# Designing a minibinder for a Chryseobacterium YD repeat-containing protein

Target sequence: MKKLFYFLFVLGIISCSTNSNDMLENQQLSTDLEPNKAFVHYIEFPKLASLQPSWYYTFDYQNGKLVRMTGKFVKSESIWLPDSFYPDSFTTLSYNNNQTEVKYSNDTYPTIVYTMENDKPKKAELYNQFNELITVKNYTYESGKIKVYSKTYTFETYYTYYFDSNNNLIKSEKLEKAGGLDKTLTTTTYSNFDNSKNPFKKLYLLNDNFYEKSLSSNNYRKTNYIIQNLENPQSLPGNGNHEWTYQYDSDGHVKLYHPL

Starting binder: MLSREEKKKALLKELEEIIEKAKGKDDDEKGWLVYKFLEKNGIDPGVLTPKLLKEIVKNAKDAEDLLDILAKYIPPFREFSDEF

In silico complex, binder last:
């Protein structure tokens, strides 16, 4: 009853649609799950046909925020280089006012510095091991949409994430440009939603895969994607799909780590 | 499981496709093809500096050249480069 009353009171104060959505999401985030372990295959799609039960992340939280992920998965989509999992590698998150720093145990990976606003990223800056700025991302929040503009060196990427009235992620678009020219448009659709809380909500700052995984209110269990070559529009688009299931505990929450 | 020789052949085939796709493109577009190749293999995007891009664009005439240039900076390629 207190949460329902507070929820309605906050809605009554906010006059702007963007601010209303921010306040609603902030209150829901205060009740977000804190998984301690997750199999890699719930976030990534390794090439191996069989599940790898030793490939799992561990997550540590302080004051309701993620501070560490142990485990590092490196995917390769080529046959000459296998997927790899490094169980002793880790990622740390440090929070200071409106900035969050994400560092890897292996300093050859980029450091991410987020500028936060209302507990959501406004900007991300990626620095290489030589402290050179290699990527800048800018986040824009609109009713039913999140837009991310990313620039790495001269390469530009425009992401748009689309949400339904239940705040579930239903579609994304990824437009890639180089040399000022449109190269690739990837469109992904998300379907087969459950009615459970998304367990990835607090993991959103780790990397782009965790960010995307965190966006939906409930869990999608199917994705379909189409990749269009914009340099040669007559070429056949690439496509693919992934479909999976979750196990649930007695409270109806997703189990990201469990006996196989 | 692929042998080292089979892995090298597959790698060189992918690099030949990059060289072919790069024909007639400007330097940013050529760099983007290499960036996407590294990305799909989980290789640190921060290694692709403006200096490495310039070296690739200037000196990579075929797949073996490209492999040798990448191997200077990126450990997974060193196994397959005759320069190393």

All structures and binding outcomes here are computer predictions, not measurements.

## Helix 2 and its flanking loops

Trial 1 applies K25R, E29D and F37L, and is predicted to be neutral. The binder's Arg25 and Asp29 keep the salt bridges to target Glu231 and Lys183, respectively, as suits swaps that preserve charge. Leu37 loses the phenylalanine's packing on target Trp80. The starting design remains the current lead.

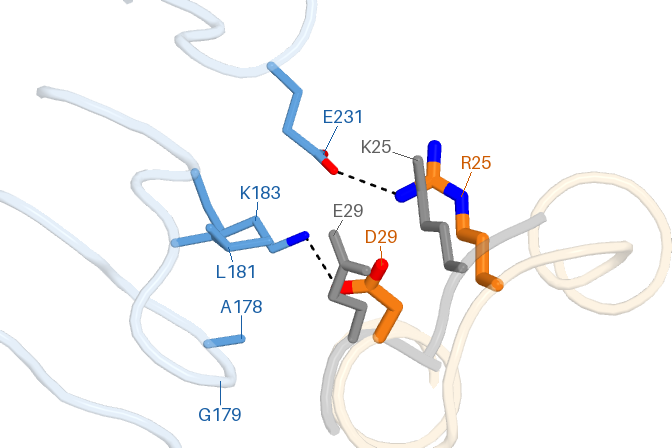
E29D and K25R near target Lys183 and Glu231, with old side chains gray, new ones orange and target residues blue. In every panel, a dashed line is a polar contact in that particular model; some don't hold up in repeat predictions, and the text doesn't count them.

Trial 2 combines G31P, D44N and L48F, and the calculation shows no real preference. The binder's Pro31 only grazes target Phe155, as glycine did, and Asn44 sits on target Tyr109 and Pro110 like the aspartate. Phe48 gains packing on Phe155, but binder Asn41 leaves target Trp80. Nothing is kept.

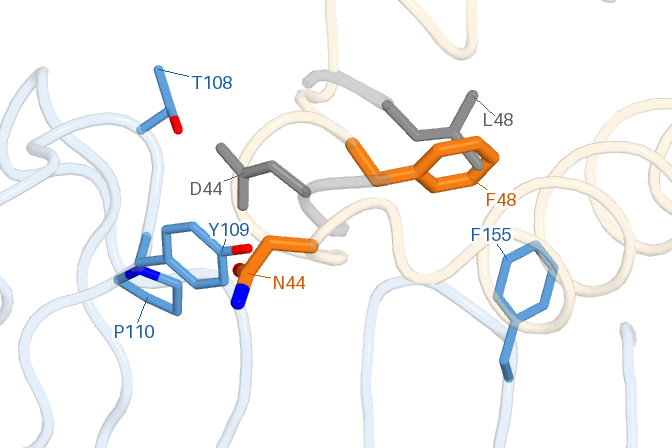
D44N and L48F with target Tyr109, Pro110 and Phe155.

Trial 3, with E14M, N41F and F80I, is strongly disfavored by the calculation and dropped. The model can no longer place the binder reliably. All three original residues met target Trp80, and binder Glu14 and Asn41 also hydrogen-bonded to target Ser78. Hydrophobic replacements cannot supply those side-chain bonds, a plausible cause.

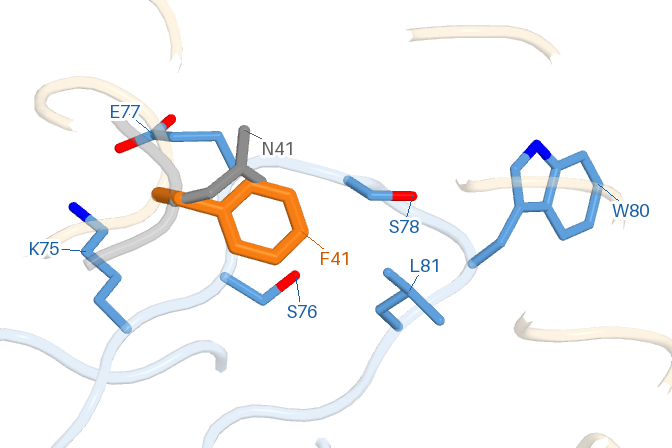
N41F beside target Ser76, Ser78 and Trp80.

Trial 4 pairs D44N with L53F and outperforms in silico, becoming the current lead. The binder's Asn44 still rests on target Tyr109 and Pro110. In helix 3, Leu53 brushed target Tyr153, while Phe53 finds no stable partner. The contacts do not explain the gain.

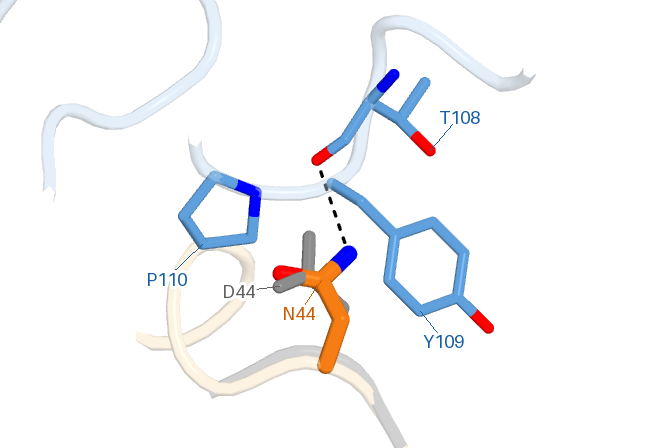
D44N with target Thr108, Tyr109 and Pro110.

Trial 5 adds D28S, I43F and L48F, which together are predicted to be beneficial and are kept. The binder's Ser28 retains a hydrogen bond to target Thr154 and adds one to the Gly179 backbone. Phe43 reaches target Leu81, where isoleucine had no lasting contact, and Phe48 packs against target Tyr153 and Phe155. Binder Asn44 now bonds to target Thr108. Extra hydrophobic burial may help, although L48F was also in the neutral trial 2.

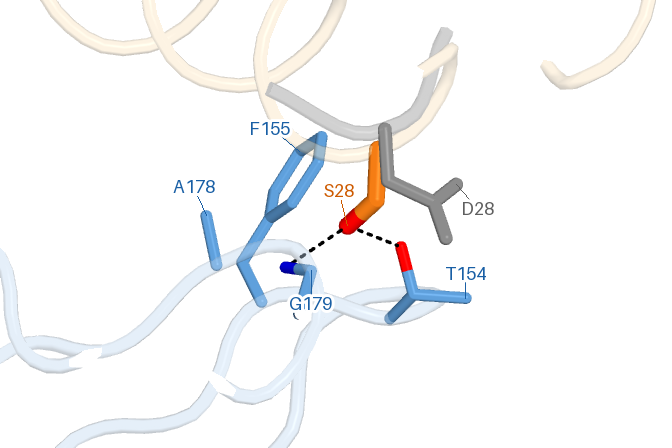
D28S near target Thr154, Ala178 and Gly179.

## Around the target's aromatic residues

With G31Q and F77L, trial 6 is far less likely to bind, by the model, and is discarded. No dependable binding arrangement emerges. Binder Gly31 lay just within reach of target Phe155, where proline was tolerated but a longer glutamine might crowd. Shrinking binder Phe77, which met target Trp80 in the starting design, could also be responsible.

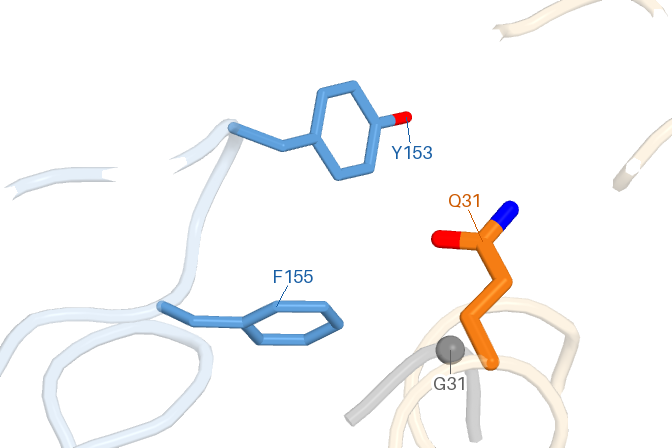
G31Q near target Tyr153 and Phe155.

Trial 7 tries L11F and F53L and underperforms badly in silico, so neither stays. The binder's placement again becomes uncertain. In the current lead, its Leu11 touches target Trp80, and Phe53 has settled against target Tyr153 and Phe155. Added bulk at the first site or a lost ring at the second may upset the fit.

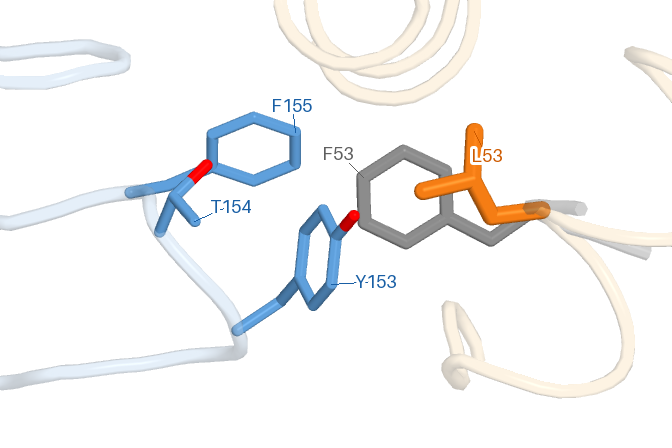
F53L beside target Tyr153, Thr154 and Phe155.

Trial 8 brings G31P, K40A and V57E, and the calculation favors it, making it the current lead. The binder's Ala40 preserves the lysine's backbone hydrogen bond and packing with target Glu77. Pro31 still skims target Phe155, and Glu57 lightly meets target Tyr153, where valine had no steady partner. Binder Leu2 and Ala10 gain contact with target Trp80, while the Lys25 salt bridge to target Glu231 disappears. A subtle repositioning may explain the gain, but no mutation can be singled out.

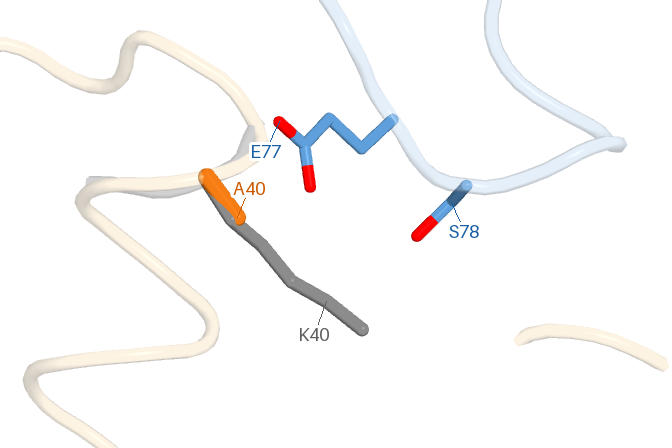
K40A next to target Glu77 and Ser78.

## The target's Ser76–Leu81 loop

In trial 9, K7L and N41S are predicted to be deleterious and are not kept. The binder's Leu7 packs on target Trp80 as lysine did. Ser41 holds its backbone bond to target Ser76 but loses the asparagine's hydrogen bonds to Glu77 and Ser78 and its contact with Leu81. Serine is probably too short to span this loop.

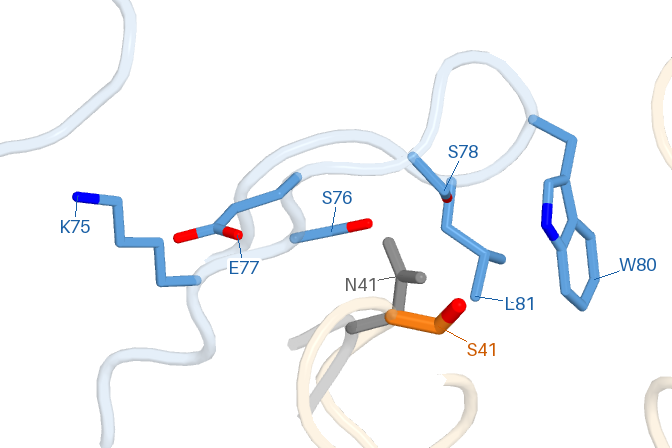
N41S with target Ser76, Glu77, Ser78 and Leu81.

Trial 10 places K7F and E14V in helix 1 and is disfavored by the calculation, leaving the current lead unchanged. The binder's Phe7 touches target Leu81 as well as Trp80. Val14 packs on Trp80 but cannot make the glutamate's hydrogen bonds to it and to Ser78. Hydrophobic contact seems a poor substitute for those bonds.

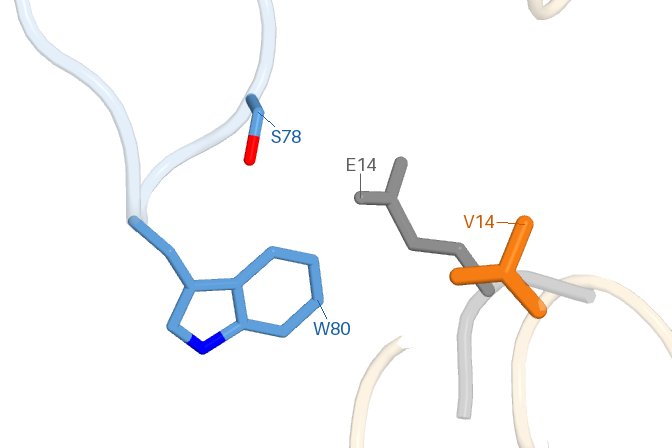
E14V beside target Ser78 and Trp80.

The A10H and P50V pair of trial 11 underperforms in silico and is set aside. The binder's His10 adds target Ile79 to the alanine's Trp80 contact, and Val50 meets target Tyr153 as proline did. Farther away, binder Asn44 loses its hydrogen bonds to target Thr108, so the cost may come from an indirect shift.

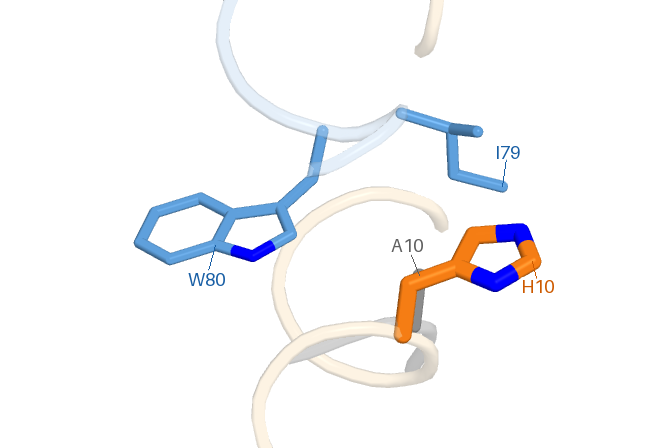
A10H with target Ile79 and Trp80.

## Helices 2 and 3 and the loop between them

Trial 12 makes A40K, P50M and E57Q, and is predicted to be strongly deleterious, so none is retained. The binder's Lys40 matches the alanine's contacts with target Glu77. Met50 keeps packing on target Tyr153 and adds a backbone hydrogen bond, while Gln57 drifts from that residue. Binder Ser28 loses its hold on target Ala178. These modest changes do not account for so large a drop.

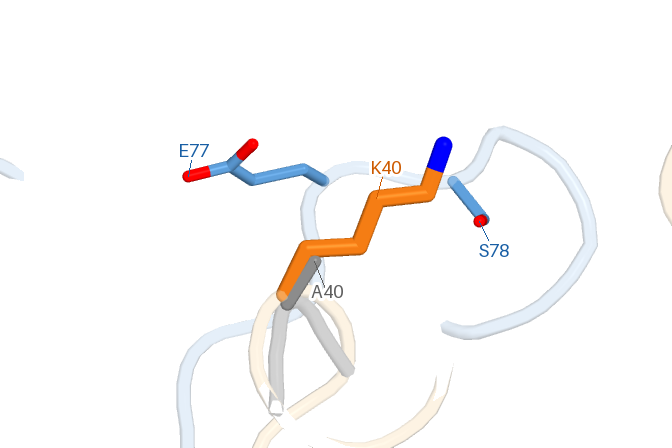
A40K near target Glu77 and Ser78.

E29L, Y35F and F53R make trial 13 much less likely to bind, by the model, and are rejected. The binder's Leu29 trades a salt bridge with target Lys183 for packing against charged Lys183 and Glu231. Phe35 keeps the tyrosine's contact with target Phe155 and adds Thr152. Arg53 gives up the ring's packing on target Tyr153 and Phe155. A greasy residue among charges and a charge among aromatics are both plausible liabilities.

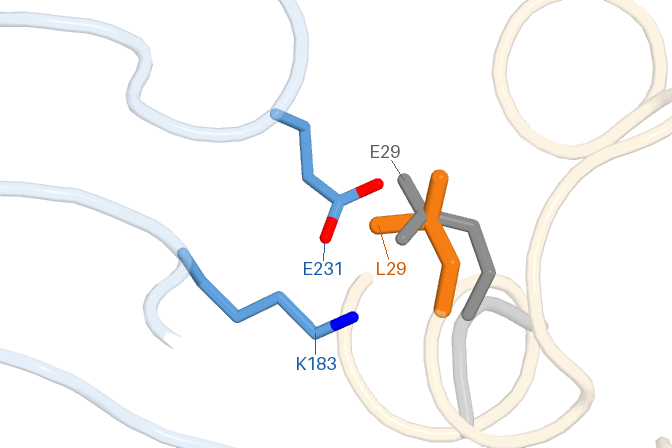
E29L facing target Lys183 and Glu231.

The calculation disfavors trial 14, W32F with N44F, and the current lead stands. The binder's Phe32 touches the same target residues as tryptophan (Phe155, Glu176, Ala178 and Lys183), though with a smaller ring. Phe44 moves onto target Pro110, Leu126 and Ile134, abandoning Tyr109 and the hydrogen bonds to Thr108. The new packing may not repay those bonds.

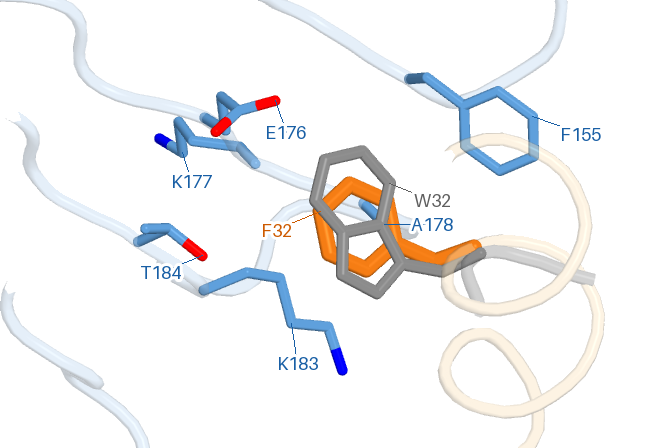
W32F among target Phe155, Glu176, Ala178 and Lys183.

Trial 15 restores two starting residues with S28D and N44D, and underperforms by a wide margin in silico. The binder's Asp28 bonds to target Thr154 in place of the serine's hydrogen bonds to Lys183 and the Ala178 backbone. Asp44 packs on target Tyr109 and Pro110 but no longer bonds to Thr108. Unlike serine and asparagine, a charged aspartate cannot donate a side-chain hydrogen bond, which may explain the loss. Neither is kept.

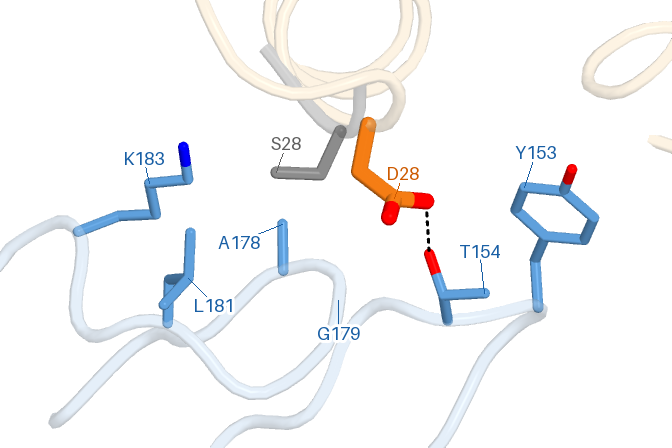
S28D near target Thr154, Ala178, Gly179 and Lys183.

Trial 16 combines S28D, A40K and N44D, and is also heavily disfavored by the calculation and dropped. The binder's Asp28 behaves as in trial 15, and Lys40 contacts target Glu77 as alanine did. Asp44 now forms a salt bridge with target Lys72, which apparently cannot offset the missing bonds to Thr108, Ala178 and Lys183.

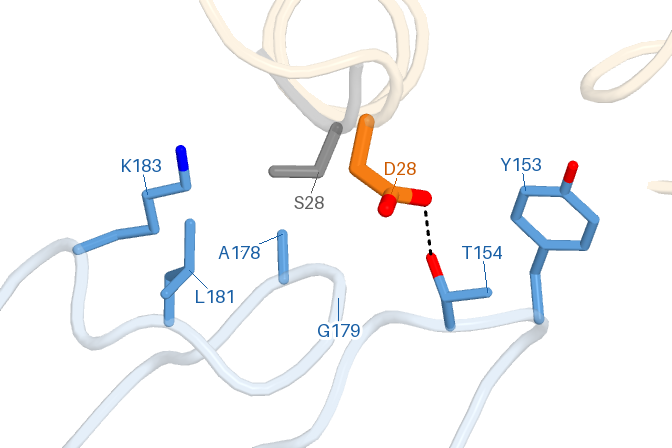
S28D with target Thr154, Ala178, Gly179 and Lys183.

## What the target wants

The best design comes from trial 8 and carries D28S, G31P, K40A, I43F, D44N, L48F, L53F and V57E. Its interface is modelled with confidence, and it is predicted to be far more likely to bind than the starting design.

Final binder: MLSREEKKKALLKELEEIIEKAKGKDDSEKPWLVYKFLEANGFNPGVFTPKLFKEIEKNAKDAEDLLDILAKYIPPFREFSDEF

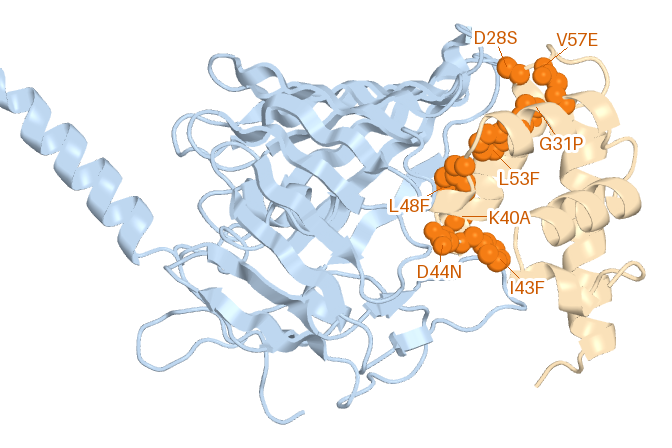
The final complex, with the target pale blue, the binder pale orange and side chains that differ from the start as orange spheres.

Mutations always came in groups, so preferences at single positions are inferences. At the target's Ser76–Leu81 loop, the predictions favor binder Glu14 and Asn41 as hydrogen-bonding partners, with Leu2, Lys7, Ala10, Leu11 and Phe80 surrounding target Trp80 and Phe43 against Leu81. Binder positions 40 and 42 bond through their backbones, and alanine suffices at 40.

Around target Tyr153 and Phe155, the predictions favor rings, notably binder Trp32, Tyr35, Pro50 and Phe53. They also favor neutral polar side chains at binder positions 28 and 44: serine for target Ala178 and Lys183, and asparagine for Thr108. Acidic binder residues at 26 and 29 pair with target Lys183, and binder Lys36 pairs with target Glu176.

The calculations argue against hydrophobic replacements at binder positions 14, 29, 41 and 44, shortening Asn41, removing the ring at 53, and restoring aspartate at both 28 and 44.